The binder in this series covered a mostly helical surface on a TIGR02444 family protein from Gallaecimonas. Helices near the target's N-terminus offered aromatic side chains and leucines, while helices later in the chain added arginines and glutamates, making a site that was partly greasy and partly charged.

Target sequence: MSETFWDYCLLVYPQWEKQLLAWQQSHELDLNLYLLAAWLDEEELYLEQATWLALLSESRRIQAQWLAPYRALRHSLKGEVSQERYQELKAMELRLEREAQRQYQALVGRDPSAQDYPQNKAAGPKNLPRLKALYQLP

The binder was a nanobody of 118 residues, numbered here sequentially along the chain and not by an antibody scheme.

Starting sequence: EVQLVESGGGLVQPGRSLTLSCAASGFTFSDYGMGWYRQAPGKQRELVAAITRPGGYRADSVKGRFTISRDNAKNSIYLQMNSLRPEDTALYYCAAWEYQSSDLWTYWGQGTQVTVSS

Folding the sequences together gives this model.
């Protein structure tokens, strides 16, 4: 692996930001899962569909239980707290995003196919197209 | 406070080279991507090249003519522009960005003009 997942996200995000944020709003896309699927495709690694379903389930839990409530709180405090305090809230949100990524990568590490060459899967769709289908993205 | 200061722009003839520099301050590299954007008159700003922290090298080149590099000791990035063409004429911006949400902004320098003309 020549690049960490986090560094990959920083590299590609400015090109994709507008579209990804639109899908977050319209389809509740977890941007971290989209970027994970794209990164794994660049790394030529394959995850089983059952692992993608587990990742979706974990994403829904993380979004509902802490990321979405935190973002809503941060947005409600814009203009209510000093600019310094608002920047601290943004910095903590970034740390929560990295924690979500860490938890997703732990699930990736449990998939035995991520370590094996998938002999009979070479002709099938890669991770990103399969994830997009699960979110019903175009 | 994040500050980005570009230098190295100018007027050059087609086929020549320029090196743009961007000195950055006020942030931690592990939390930010950095790169170069350009904007020609009447066009939208476009990403030219991006780079991340060492340990995970990433270079992005425009048709093999541009190369981005980073000097961590000086907290600076560079854009080496070779074989310049008139269509490369634009205001070039150094940028640093955070990952996530519409409230996480791209920070911009003031820009440095590159003009490629016969």
């Amino acid at each position: 692996m020549s690049e960490t997942f986090w560094d990959y996200c920083l590299l590609v995000y400015p090109q994709w930001e507008k579209q990804l944020l639109a899908w977050q709003q319209s389809h509740e896309l977890d941007l971290n899962l989209y970027l994970l699927a794209a990164w794994l495709d660049e790394e030529e690694l394959y995850l089983e569909q059952a692992t993608w379903l587990a990742l979706l389930s974990e994403s829904r839990r993380i979004q509902a239980q802490w990321l979405a409530p935190y973002r809503a709180l941060r947005h409600s405090l814009k203009g209510e707290v000093s600019q310094e305090r608002y920047q601290e809230l943004k910095a903590m949100e970034l740390r929560l995003e990295r924690e979500a990524q860490r938890q997703y990568q732990a699930l990736v590490g449990r998939d035995p196919s991520a370590q094996d060459y998938p002999q009979n899967k070479a002709a099938g769709p890669k991770n990103l197209p399969r994830l997009k289908a699960l979110y019903q993205l175009p | 406070e994040v500050q980005l200061v570009e230098s190295g722009g100018g007027l050059v003839q087609p086929g020549r080279s320029l090196t743009l520099s961007c000195a950055a301050s006020g942030f931690t590299f592990s939390d930010y991507g950095m790169g170069w954007y350009r904007q020609a008159p009447g066009k939208q700003r476009e990403l030219v090249a991006a780079i991340t922290r060492p340990g995970g090298y990433r270079a992005d080149s425009v048709k093999g003519r541009f190369t981005i590099s980073r000097d961590n000791a000086k907290n600076s990035i560079y854009l080496q522009m070779n074989s310049l063409r008139p269509e490369d004429t634009a205001l070039y911006y150094c940028a640093a960005w955070e990952y996530q949400s519409s409230d996480l902004w791209t920070y911009w320098g003031q820009g440095t003009q590159v003009t490629v003309s016969s």

Nothing was measured in a lab: the structures were predicted, and each effect was judged by how a model rated the interface. Every trial was built on the current lead, meaning the best design so far, and compared with it.

Trial 1 combined R58Y in CDR2 with Y99V in CDR3, and the result was a predicted loss. Binder R58 had no consistent partner, but Y99 nestled among target W6, C9, Y13, N32 and L35 and hydrogen-bonded to N32. The variant could not be placed reliably on the target. Valine has neither the reach nor the hydroxyl of tyrosine, which made Y99V the likelier cause, although the two mutations were not separated.

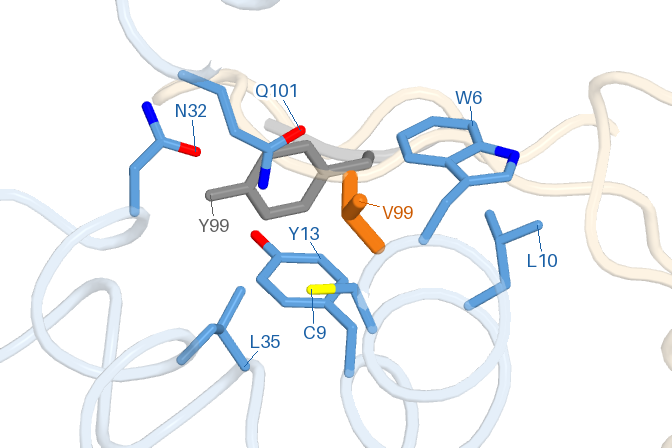
Y99V, with the old side chain in gray, the new one in orange, and target residues including W6, Y13, N32 and L35 in blue. Only one of the repeated predictions is pictured each time, with dashes for its possible hydrogen bonds; the text counts only contacts that most of the models share.

In trial 2, W97M in CDR3 gave a poorer predicted binder. The tryptophan had rested against target P14 and donated a hydrogen bond to the backbone of target L10. Methionine has no flat ring and no side-chain donor, which may be why the model found no dependable binding position.

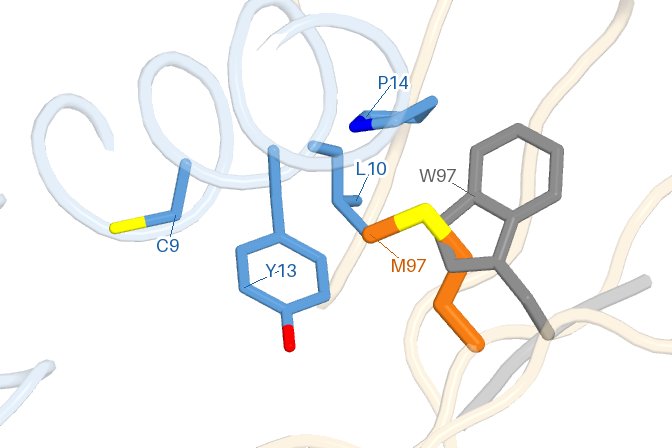
W97M beside target C9, L10, Y13 and P14.

Trial 3, Y32F in CDR1, scored level with the current lead and was not kept. Either ring only grazed target L10, so the hydroxyl seemed dispensable. Elsewhere, binder S102 gained a hydrogen bond to target R74 and binder L104 met target P14, with no net benefit.

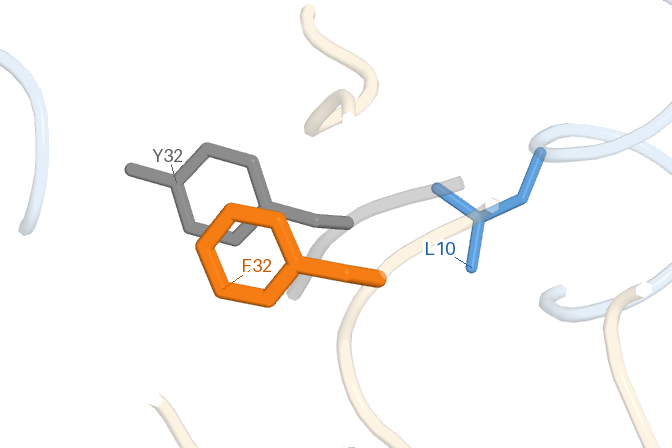
Y32F next to target L10.

Trial 4 made S30T, also in CDR1, and left predicted binding essentially unchanged. Serine brushed target W6, L10 and R98, and threonine only the last of these, as might be expected at the rim of an interface. A salt bridge appeared between binder R53 and target E3, but the starting design remained the current lead.

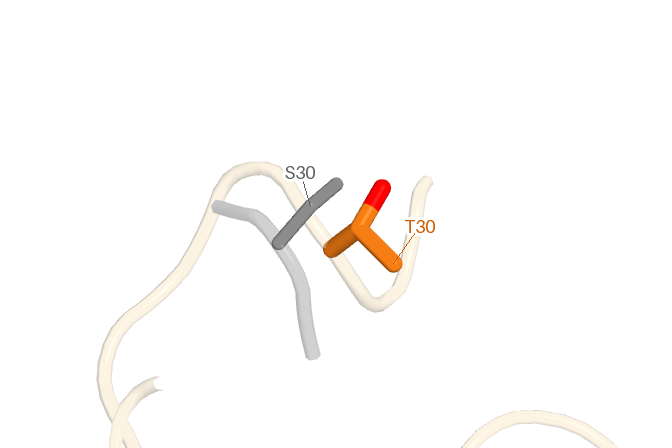
S30T, with no target residue near enough to be drawn.

With T52I in CDR2, trial 5 produced a large predicted loss. The threonine had fitted against target D7, L10 and L11, whereas the variant's placement was uncertain. Isoleucine is bulkier and has no hydroxyl, so it may have suited a snug spot beside an aspartate poorly, despite the neighbouring leucines.

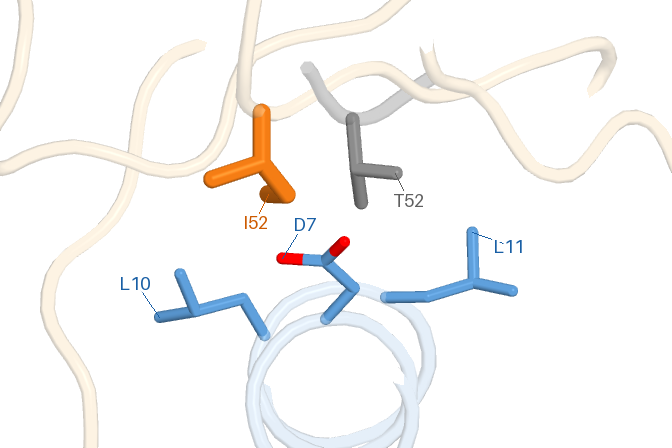
T52I with target D7, L10 and L11.

Trial 6 paired S102A and L104I in CDR3 and came out about even. Binder residue 102 went from skimming target L21 to leaning on R71, while residue 104 went from a faint contact with target E17 to lying against Y13 and E17. The closer packing brought no predicted advantage, and neither mutation was carried forward.

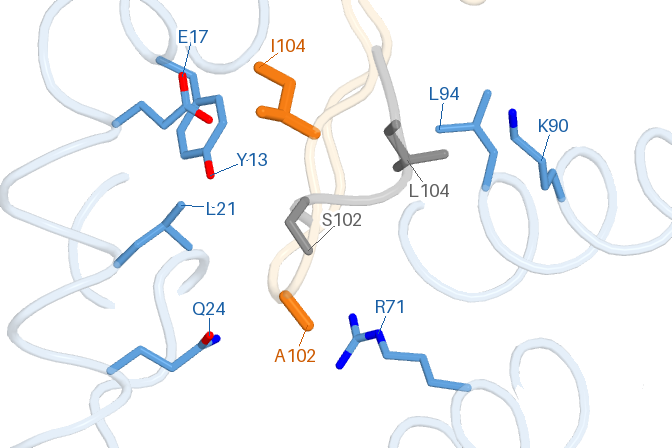
S102A and L104I among target residues including Y13, E17, L21 and R71.

The variant in trial 7, carrying Y57W in CDR2 and E98D in CDR3, was expected to be a weaker binder. Binder Y57 had no lasting contact at this stage, and E98 only just reached target Y13 and K90. Those sparse contacts did not explain the loss, and the variant gave no trustworthy complex to inspect.

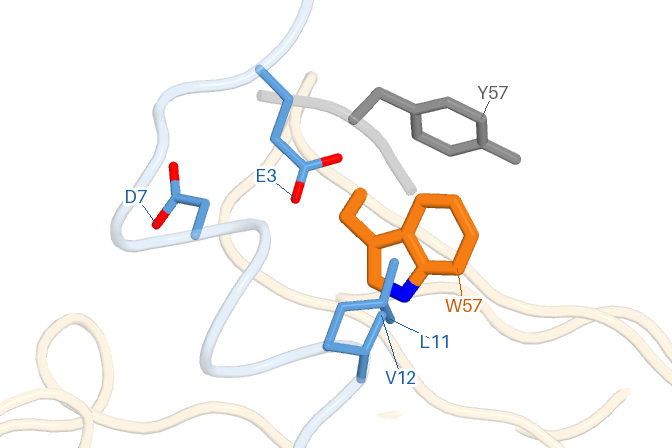
Y57W laid onto the earlier design's pose, near target E3, D7, L11 and V12.

Trial 8 introduced G33I in CDR1 and S101G in CDR3, and scored far below the current lead. Binder G33 had lightly touched target L10, and S101 had been at the fringe of target Y13, E17 and L21. The model could not settle on an arrangement for the variant. Crowding at position 33 and a loosened CDR3 were both plausible, but this pair could not distinguish them.

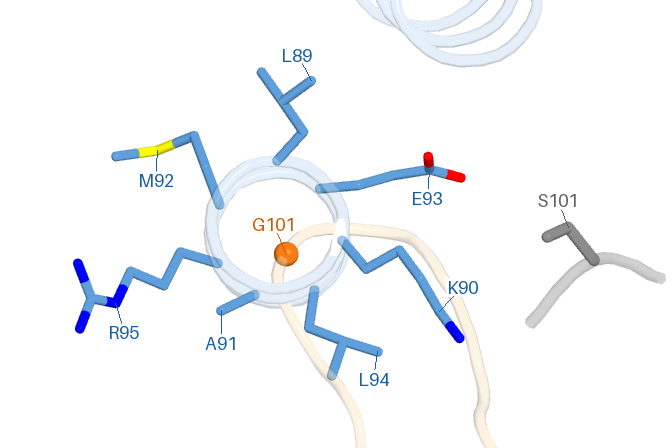
S101G laid onto the earlier design's pose, with target residues L89 through R95.

In trial 9, Y99Q was predicted to bind much more weakly. Glutamine can form hydrogen bonds, but it cannot reproduce the broad ring that had sat among target W6, C9, Y13, N32 and L35, and no convincing complex emerged. Together with the valine variant, this suggested that the pocket needed aromatic bulk.

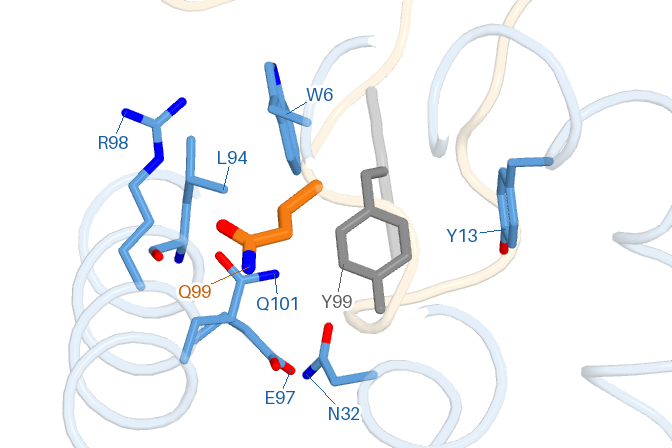
Y99Q with target residues including W6, Y13, N32 and E97.

Trial 10 tested S101E and returned a predicted loss. A small serine at the edge of target Y13, E17 and L21 became a longer, negatively charged residue, and the binding geometry turned uncertain. Its size, or repulsion from target E17, could have been responsible.

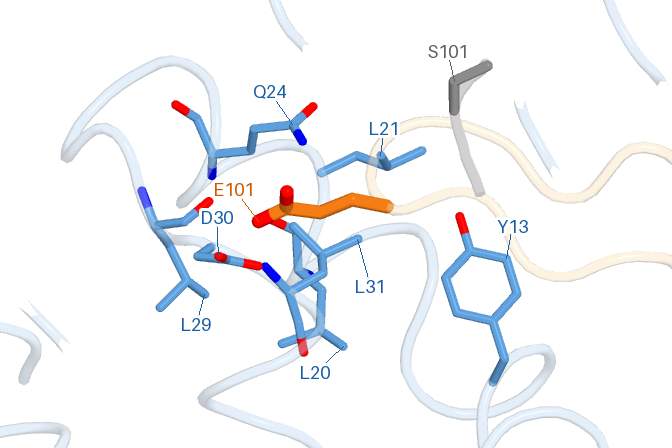
S101E laid onto the earlier design's pose, near target residues including Y13, L21, Q24 and L31.

Trial 11 brought E98Q and Q100R into CDR3 for a predicted gain. Binder Q100 had hydrogen-bonded to target R71 and E97. The arginine instead lay against target Y13 and L31 and formed a salt bridge with E97, though it also sat near the like charge of R71. Binder residue 98 kept its glancing contacts with target Y13 and K90 and added similar ones with L10 and L94. Both mutations made the loop more positive, which may have suited the target's glutamates, but neither could be credited alone. The double mutant became the current lead.

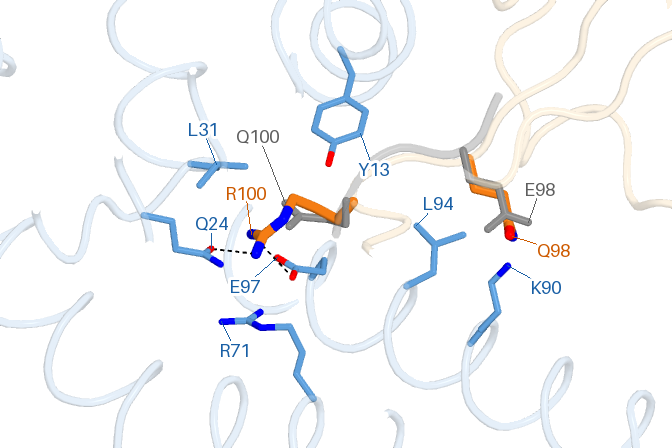
E98Q and Q100R with target residues including Y13, L31, R71 and E97.

P54S in CDR2 made trial 12 a better predicted binder, and it too was carried forward. The proline had no regular contact and the serine merely grazed target D7. Farther away, binder S101 gained a backbone hydrogen bond with target E97, binder S102 and L104 settled against target R71 and P14 respectively, and binder D103 lost its salt bridge to target R74. Removing a rigid proline may have let the nanobody seat itself differently.

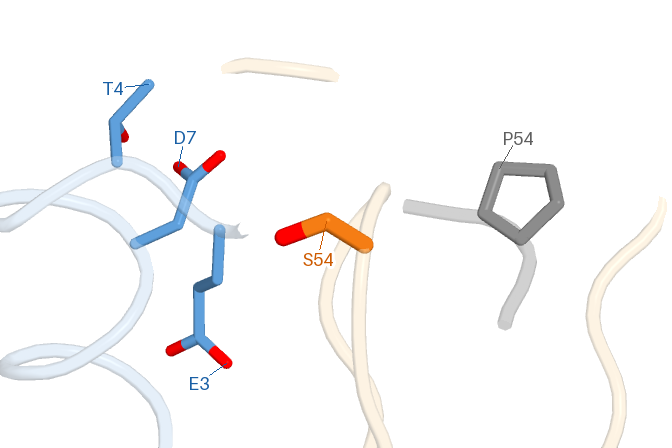
P54S near target E3, T4 and D7, with the old binder laid onto the new pose.

Trial 13, S101T, scored below the current lead. By now binder S101 was well connected, with backbone hydrogen bonds to target Q24 and E97 and further hydrogen bonds to R71 and E97. Threonine kept all but the backbone bond to E97 and pressed against target L31 and E97. Meanwhile, packing was lost between binder R53 and target D7, and between binder W105 and target E93. The extra methyl group perhaps nudged a closely fitted loop out of position.

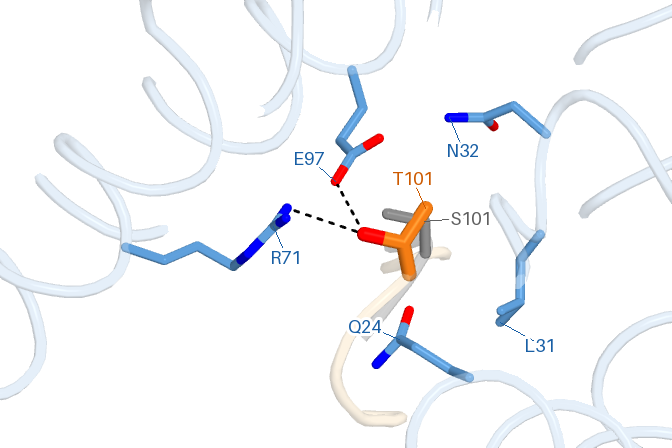
S101T among target Q24, L31, N32, R71 and E97.

Trial 14 changed two CDR1 neighbours, Y32Q and G33H, and was expected to be a far weaker binder. Both original residues had only marginal contact with target L10, and the variant could not be positioned with confidence. A bulky replacement for glycine was again a suspect, though losing the ring at position 32 might also have mattered.

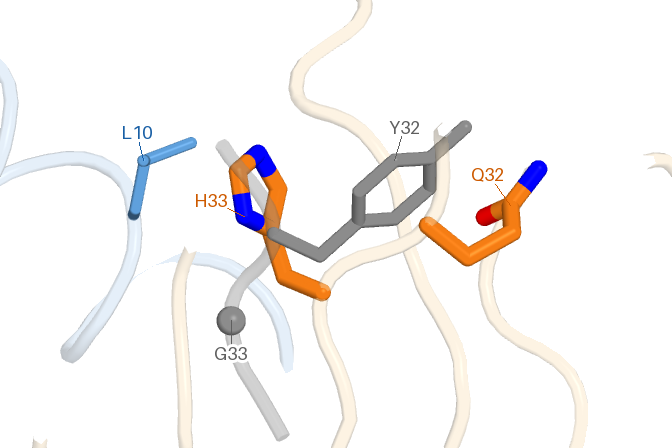
Y32Q and G33H beside target L10.

In trial 15, T106R in CDR3 was predicted to bind more tightly and became the current lead. Threonine had made no persistent contact, whereas the long, positive arginine formed a salt bridge with target E17, a likely source of the gain. Binder S102 also traded its packing against target R71 for a backbone hydrogen bond with target Y13, and binder W105 met target L94. The gain came even though binder R100 moved close to target R71 again.

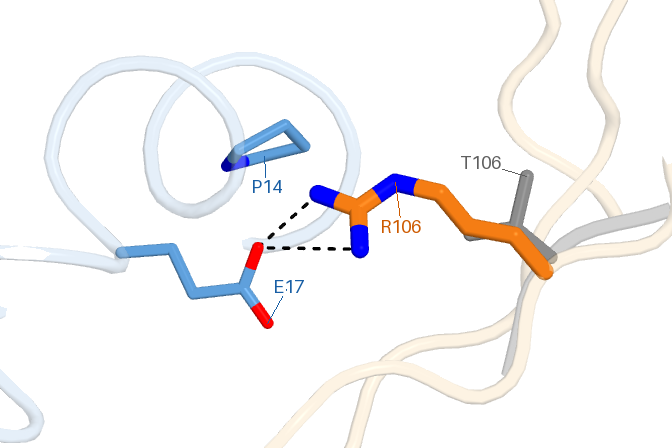
T106R with target P14 and E17.

Trial 16 made G33D alone, and the predicted loss was large. The glycine had scarcely reached target L10, yet with aspartate there the model offered no reliable complex. Every variant with a side chain at this position, whether greasy, aromatic or acidic, had fared much worse. That pointed to a shortage of room or a backbone shape that needed glycine.

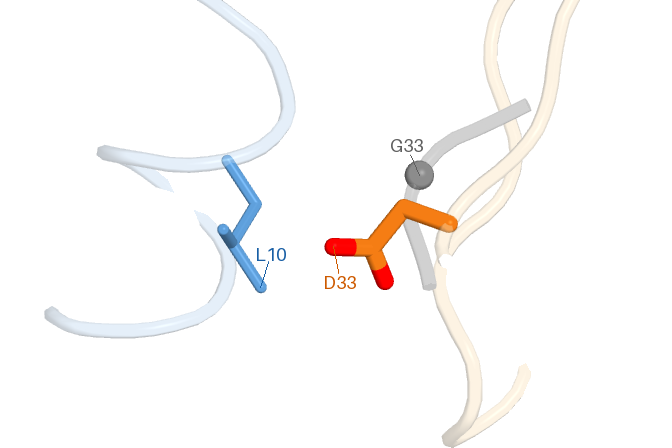
G33D next to target L10.

Trial 17 applied S101G by itself and yielded a much poorer predicted binder. The serine's hydrogen bonds to target Q24, R71 and E97 gave way to faint contacts with Q24, L31, N32 and E97. Binder R100 also lost its packing against target L94 and E97, and binder S102 its backbone bond with target Y13. New hydrogen bonds from binder S54 to target D7 and binder S102 to target R71 did not compensate. The serine appeared to hold this stretch of CDR3 in place.

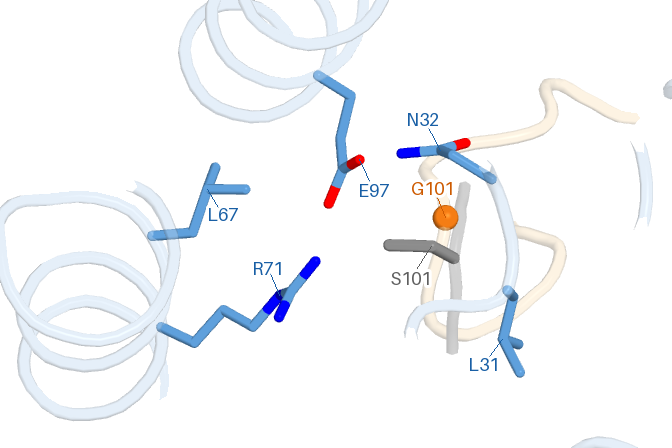
S101G with target L31, N32, L67, R71 and E97.

The best design overall was the one from trial 15. It carried P54S, E98Q, Q100R and T106R, and was predicted to bind far more tightly than the start, with a confidently modelled interface.

Final sequence: EVQLVESGGGLVQPGRSLTLSCAASGFTFSDYGMGWYRQAPGKQRELVAAITRSGGYRADSVKGRFTISRDNAKNSIYLQMNSLRPEDTALYYCAAWQYRSSDLWRYWGQGTQVTVSS

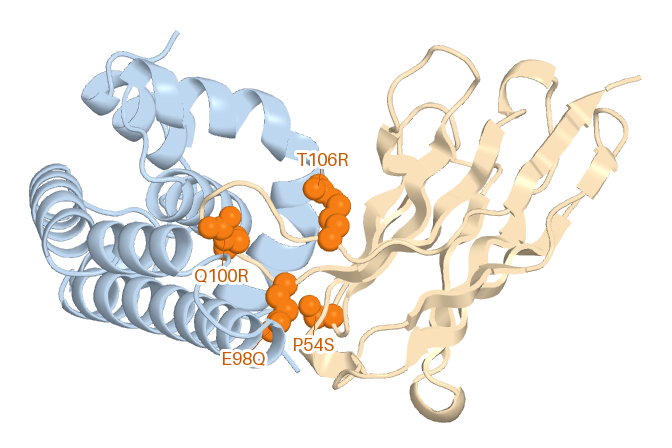
The whole final complex, with the target in pale blue, the binder in pale orange and the side chains that differ from the start as orange spheres.

Against this target, the predictions favored an interface carried mainly by CDR3. They preferred tryptophan at binder position 97, against target L10 and P14, and tyrosine at 99, in the pocket lined by target W6, C9, Y13, N32 and L35. At binder position 101 they favored serine, small yet able to hydrogen-bond with target R71 and E97. Binder L104 and W105 supplied further packing, and isoleucine was tolerated at 104 alongside S102A.

The predictions also favored a more positive CDR3: arginine at 106 facing target E17, and the pairing of Q98 with R100, whose salt bridge was to target E93 in the final model. In CDR2 they preferred small polar residues, threonine at 52 against target L10 and L11 and serine at 54 near target D7. The changes to avoid were removing the aromatic rings at binder positions 97 and 99, putting a bulkier hydrophobic residue at 52, enlarging or removing the side chain at 101, and replacing the glycine at 33, however slight its contact looked.